# Tuning a nanobody against an antibiotic biosynthesis monooxygenase

The starting design is a nanobody that meets its target, an antibiotic biosynthesis monooxygenase from Pseudomonadota, mostly through its CDR3 loop. All structures and binding outcomes here are computed, not measured.

Target: MIEGLGFCVLYRARVHPDKESKYVAAWSRLTLRLRAERGALGSRLHRGGDGLWYAYAQWPSEEARAAAFRLPSVDPAAEAEVVDSIIEYFPEIHLDPVEDHLVPITSPLTM

Starting design: QVQLQESGGGLVQAGGSLRLSCAASGTTYNIFLMGWYRQAPGKERELVAGIYRAGRTNYADSVKGRFTISRDNAKNTVYLQMNSLKPEDTAVYYCAVLRARGFSVLDENYYWGQGTQVTVSS

Co-folded model of the target and the binder:
Amino acid sequence: MIEGLGFCVLYRARVHPDKESKYVAAWSRLTLRLRAERGALGSRLHRGGDGLWYAYAQWPSEEARAAAFRLPSVDPAAEAEVVDSIIEYFPEIHLDPVEDHLVPITSPLTM
Amino acid sequence: QVQLQESGGGLVQAGGSLRLSCAASGTTYNIFLMGWYRQAPGKERELVAGIYRAGRTNYADSVKGRFTISRDNAKNTVYLQMNSLKPEDTAVYYCAVLRARGFSVLDENYYWGQGTQVTVSS
Repeated sequence: MIEGLGFCVLYRARVHPDKESKYVAAWSRLTLRLRAERGALGSRLHRGGDGLWYAYAQWPSEEARAAAFRLPSVDPAAEAEVVDSIIEYFPEIHLDPVEDHLVPITSPLTM
Repeated sequence: QVQLQESGGGLVQAGGSLRLSCAASGTTYNIFLMGWYRQAPGKERELVAGIYRAGRTNYADSVKGRFTISRDNAKNTVYLQMNSLKPEDTAVYYCAVLRARGFSVLDENYYWGQGTQVTVSS
């Protein structure tokens, strides 16, 4: 087990093909505010080769995520657009990190 | 939280019709999926019909062409029109809703009604 990564989860959804750009924009707004205001540890959004969309997310704990979602939405408009863009939700997968050999992604500050 | 109030069940002769209603109250924003499940004695609970926020529907094969699901998003109410009822449709019918929180579908976002009995006699 790798300590310090907290609660790791993989979300799976089918997104309406005509709403993908709006979905990505709304997802990003919502995710950044969850990180800034509700204690989320970040997330990466992926378009899967199987036609589904996958969001890998980290939280300090499952309880921290649950508490965050009991509060009002940090961005009701963005959250509604994310929900309205999704055709189908699939069960989330809880992940227990065992090994991590990823190369970190670094970006220069953009101004 | 979401509270569900079902109505419209009862006893009906085979070939008859019933209309089930289920109204959601409480924290009802972003109700993504509303639907009906049924459970006959000695059987597992099975999906009967579901309807998505945007109106797409899904039906069990056993009810296609006989049952029609609809929803009123302003009232957060789902309806099941059941026509050409058969004795095999006898079951407790449960309303179910899924409220989404962005990309997240947590166990506490699934809500179930207490069920309404539908009995179809020969």

Numbering runs sequentially along each chain, without an antibody scheme. In CDR3, binder R101 forms a salt bridge with target E79, F103 rests against target Y11 and W27, and A100 and V105 touch target Y89. CDR1 adds binder N30 on target V83 and F32 on target I86 and Y89, while R53 in CDR2 pairs with target D84.

Each candidate makes replacements in the binder and is compared with the template, the best design so far.

## 1. R101->F

Is R101->F likely to harm binding? No, it is likely neutral, so the template stays. Phenylalanine keeps this CDR3 position against target F69 but gives up the salt bridge to E79 and hydrogen bonds to the F69 and L71 backbone. New packing elsewhere, including binder Y29 on target P76 and E79, may compensate.

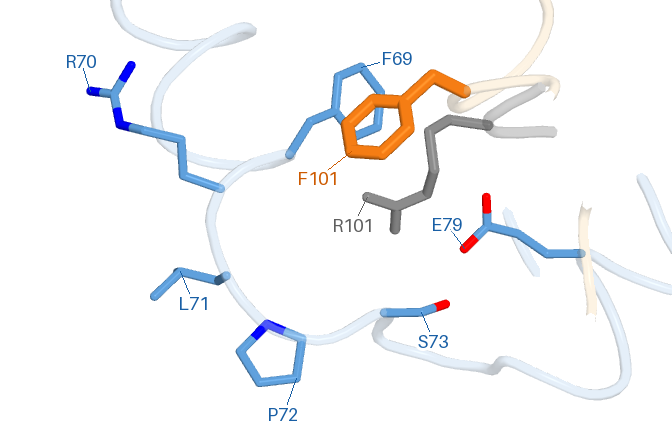
R101->F near target F69, L71 and E79, with the old side chain gray, the new one orange and target residues blue. Only one of the repeated predictions is pictured each time, with dashes for its possible hydrogen bonds; a bond that most other predictions lack is treated as absent in the text.

## 2. A100->G + F103->Y

Would A100->G + F103->Y be expected to tighten or loosen the grip? Loosen it greatly, and no reliable pose emerges. Glycine removes the methyl group lying on target V83 and Y89 and makes CDR3 more flexible. Tyrosine brings a hydroxyl to the ring beside target Y11 and W27. Either could be responsible.

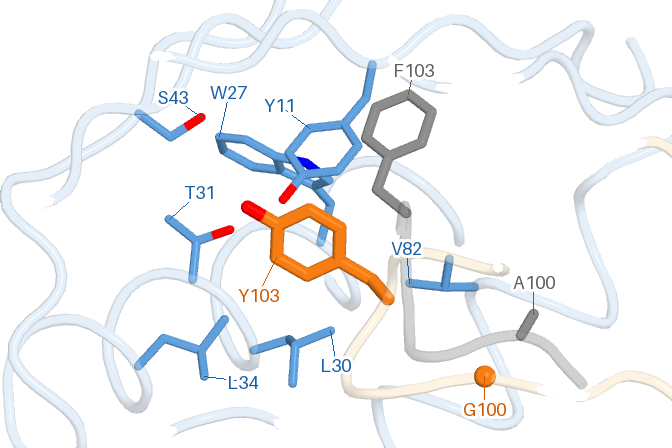
A100->G + F103->Y, with target Y11, W27 and L30.

## 3. G102->K + V105->M

Assume G102->K + V105->M is introduced in CDR3. Is binding predicted to drop? Yes, and the binder cannot be placed with confidence. In the template, the G102 backbone hydrogen-bonds to target E79 and Y89, and V105 leans on that same tyrosine. Two long side chains may disturb this arrangement.

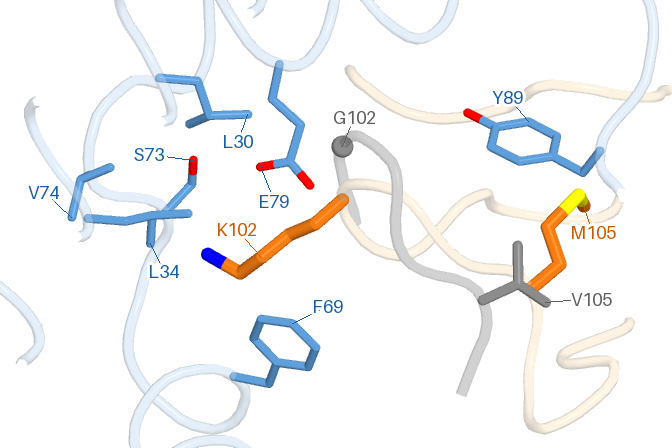
G102->K + V105->M, with target L30, L34, E79 and Y89.

## 4. G102->K + V105->R

Is G102->K + V105->R likely to be harmful? Yes, severely, again without a dependable pose. This candidate differs from the previous one only at binder position 105, suggesting that charged arginine suits the spot by target Y89 even less than methionine does, at least alongside K102.

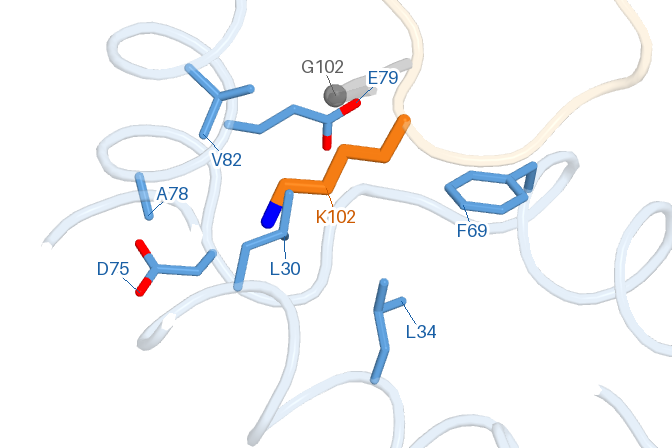
G102->K laid onto the template's pose, with target L30, L34, F69 and E79.

## 5. G102->F

Would G102->F tighten or loosen the modelled grip? Neither, and it is not kept. The ring settles against target L30, L34, F69 and E79, and the backbone hydrogen bond to E79 survives while the one to Y89 goes. There appears to be room for bulk here, so lysine's charge in these greasy surroundings may have troubled the previous two candidates.

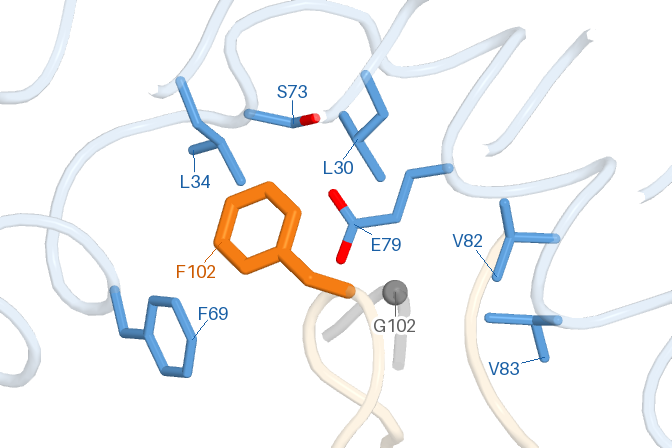
G102->F among target L30, L34, F69 and E79.

## 6. A100->P

Suppose A100->P is made. Is binding predicted to drop? No, it is predicted to rise, and this becomes the template. Proline covers target V83 and Y89 just as alanine does, while binder N30 gains contact with target A80 and F103 with target R12. Proline restricts the backbone, so it plausibly holds CDR3 in a shape that fits.

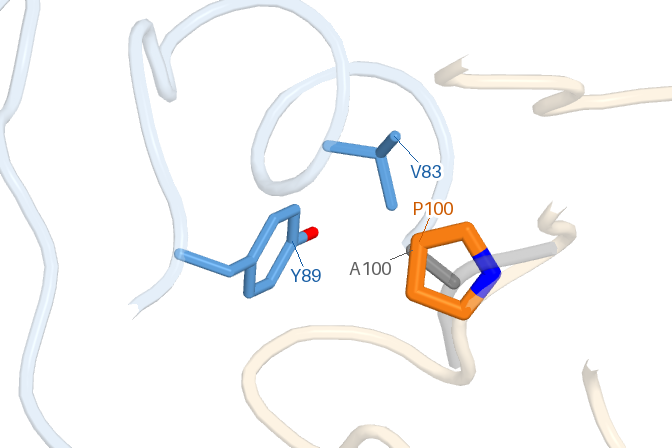
A100->P beside target V83 and Y89.

## 7. T28->I + L106->T

Is T28->I + L106->T likely to hurt binding? No, it is likely beneficial, and both replacements carry forward. Position 28 in CDR1 has no lasting contact before or after. In CDR3, leucine's packing on target A66 and F69 gives way to a threonine that only grazes target R65 and E92. A small polar residue may suit those charged neighbors, but the contacts do not explain the gain, and neither replacement can be credited alone.

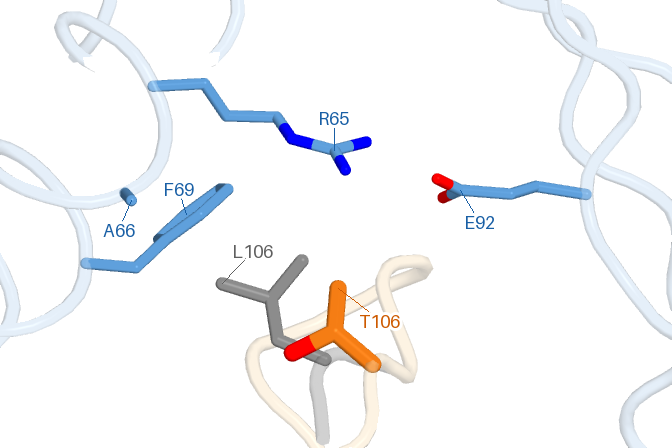
L106->T near target R65, A66, F69 and E92.

## 8. P100->K

Should P100->K tighten or loosen the predicted hold? Loosen it sharply, leaving no trustworthy pose. Lysine removes proline's constraint on CDR3 and brings a long, charged chain to target V83 and Y89, a surface that seems to prefer a compact nonpolar partner.

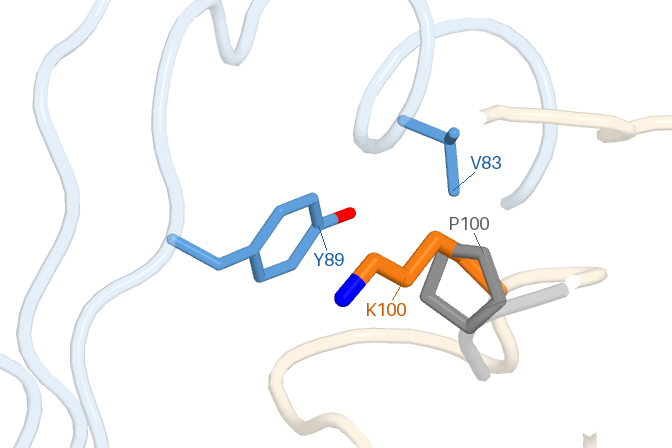
P100->K, with target V83 and Y89.

## 9. F32->Y

Assume F32->Y is introduced in CDR1. Is binding predicted to fall? Yes, so the template stands. Phenylalanine lies across target V83, I86, I87 and Y89. Tyrosine adds a hydrogen bond to the I87 backbone but loses touch with I86. The new bond may not repay the lost packing and the cost of stripping water from a hydroxyl.

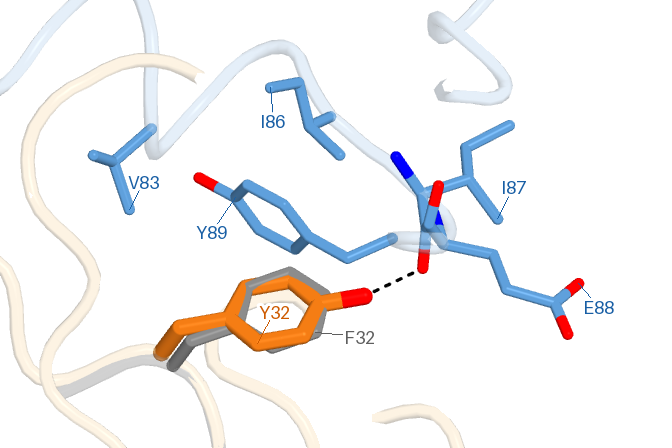
F32->Y beside target V83, I86, I87 and Y89.

## 10. V105->F

Is V105->F likely to damage binding? Yes, badly. The ring keeps valine's contact with target Y89 and extends to F90 and P91, but the template's salt bridge between binder E108 and target R70 disappears. The larger side chain may displace this end of CDR3, at a cost the extra packing cannot cover.

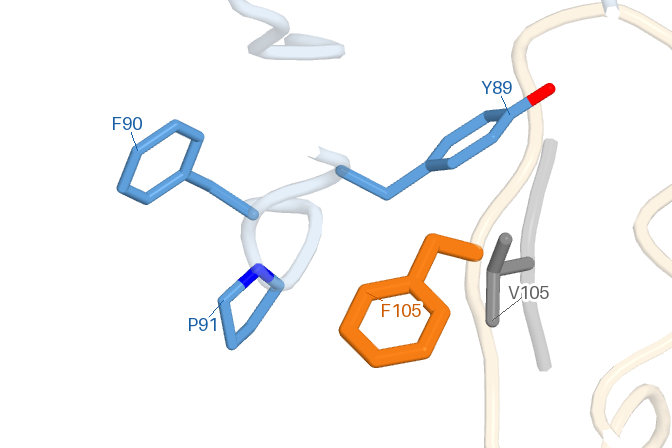
V105->F against target Y89, F90 and P91.

## 11. F32->N + R53->Q

Would F32->N + R53->Q be expected to firm up or loosen the grip? Loosen it a great deal. Asparagine in CDR1 retains target Y89 but leaves V83, I86 and I87. Glutamine in CDR2 loses the salt bridge to target D84 and finds no stable partner. Both losses probably matter, though their shares are unknown.

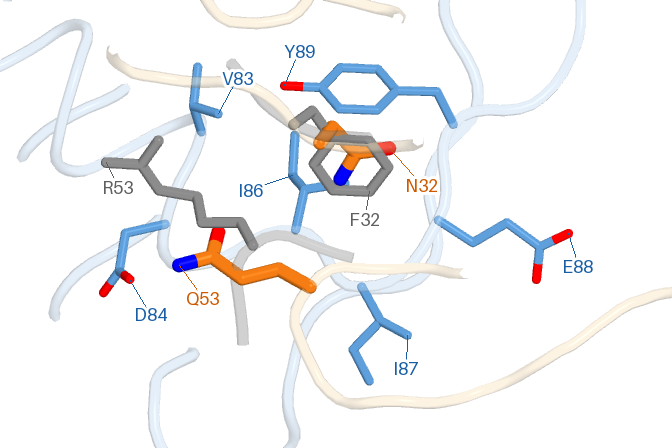
F32->N + R53->Q, with target V83, D84, I86 and Y89.

## 12. N30->G + F32->Y

Suppose CDR1 takes N30->G + F32->Y. Is binding predicted to drop? Yes. Glycine merely brushes target A80 and V83, where asparagine packs, and tyrosine again trades target I86 for a hydrogen bond to the I87 backbone. F32->Y alone gives a similar setback, so glycine has no clear effect of its own.

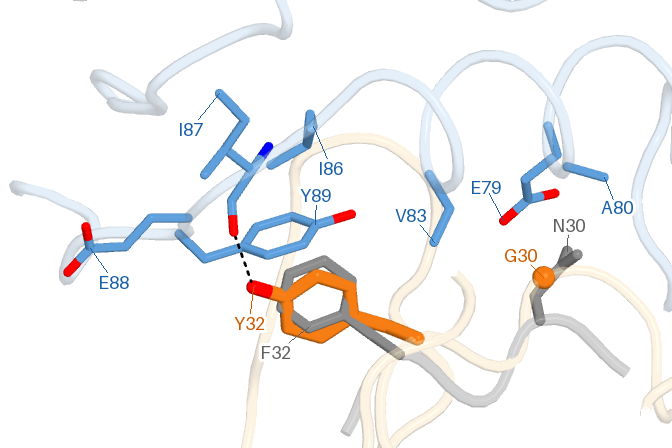
N30->G + F32->Y, with target A80, V83, I86 and I87.

## 13. P100->Y + S104->I

Is P100->Y + S104->I likely to be harmful? Yes, very, and the pose becomes uncertain. Both replacements enlarge small CDR3 residues: proline on target V83 and Y89, and serine against target Y11 and F69. Crowding at either site, or the loss of proline's stiffness, could account for the result.

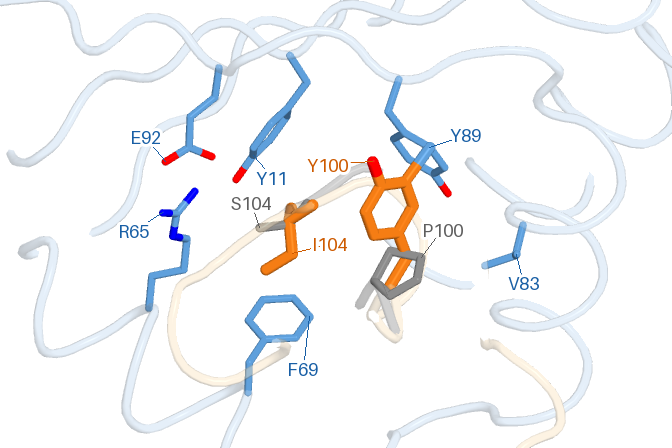
P100->Y + S104->I, with target Y11, F69, V83 and Y89.

## 14. P100->Y + G102->K

Would P100->Y + G102->K tighten or loosen the computed grip? Loosen it drastically, with no credible pose. The pair alters the CDR3 stretch that meets target E79, V83 and Y89. Each replacement also appears in other poorly faring candidates, but never alone, so the blame cannot be divided.

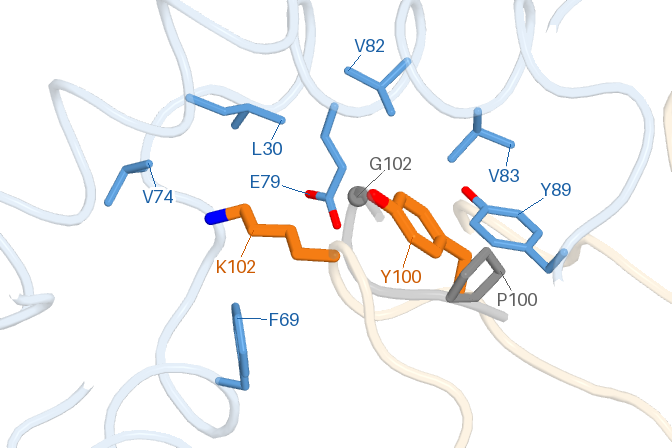
P100->Y + G102->K, with target E79, V83 and Y89.

## 15. R53->E

Assume R53->E is introduced in CDR2. Is binding predicted to drop? Yes, steeply. The salt bridge with target D84 becomes a meeting of two negative charges, and binder E108 loses its pairing with target R70. New hydrogen bonds from binder S104 to target R65 and E92 do not make up for it. This lone replacement suggests that position 53 needs its positive charge.

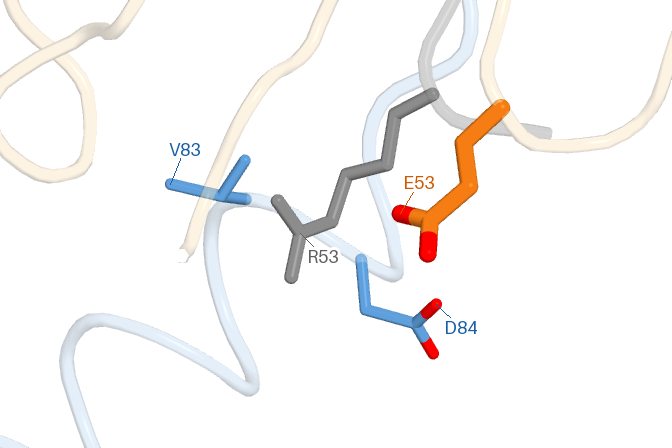
R53->E near target V83 and D84.

## 16. L33->F + A54->D

Is L33->F + A54->D likely to harm binding? No, it is likely to help, and the template takes both. Position 33 in CDR1 makes no steady contact either way. In CDR2, aspartate packs against and hydrogen-bonds to target H16, which alanine does not engage, and binder R56 comes to rest on target I87. These new contacts offer a plausible explanation, though an indirect contribution from F33 remains possible.

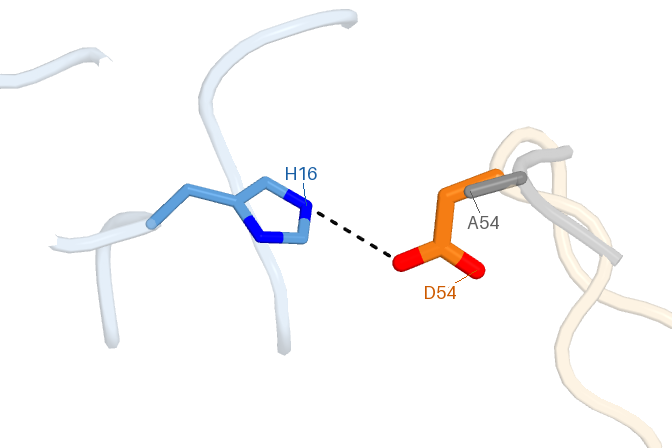
A54->D beside target H16.

## What this target wants from a binder

The best design carries T28->I + L33->F + A54->D + A100->P + L106->T. It is predicted to bind far better than the start, with a confidently modelled interface.

Final design: QVQLQESGGGLVQAGGSLRLSCAASGTIYNIFFMGWYRQAPGKERELVAGIYRDGRTNYADSVKGRFTISRDNAKNTVYLQMNSLKPEDTAVYYCAVLRPRGFSVTDENYYWGQGTQVTVSS

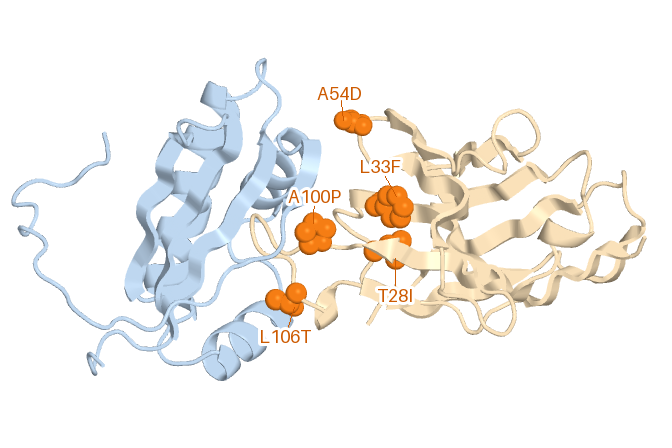
The final complex, with the target pale blue, the binder pale orange and side chains that differ from the start as orange spheres.

The predictions favor nonpolar cover for the target patch around V83 and Y89: proline at binder position 100, phenylalanine at 32 and a compact valine at 105. Binder F103 nestles among target residues including Y11, Y23, W53 and I86, with small S104 beside it, although neither is tested alone.

Around this core, they favor complementary polar partners: binder R53 for target D84, D54 for target H16 and E108 for target R70, with R56 hydrogen-bonding to the target I87 backbone. Binder R101 and G102 engage target E79, but each tolerates phenylalanine without a predicted gain.

The predictions argue against a negative charge at binder position 53, polar replacements at 32, long or bulky side chains at 100 and 105, and the combinations containing lysine at 102. An added hydrogen bond or extra packing seems worthwhile only when the existing fit survives.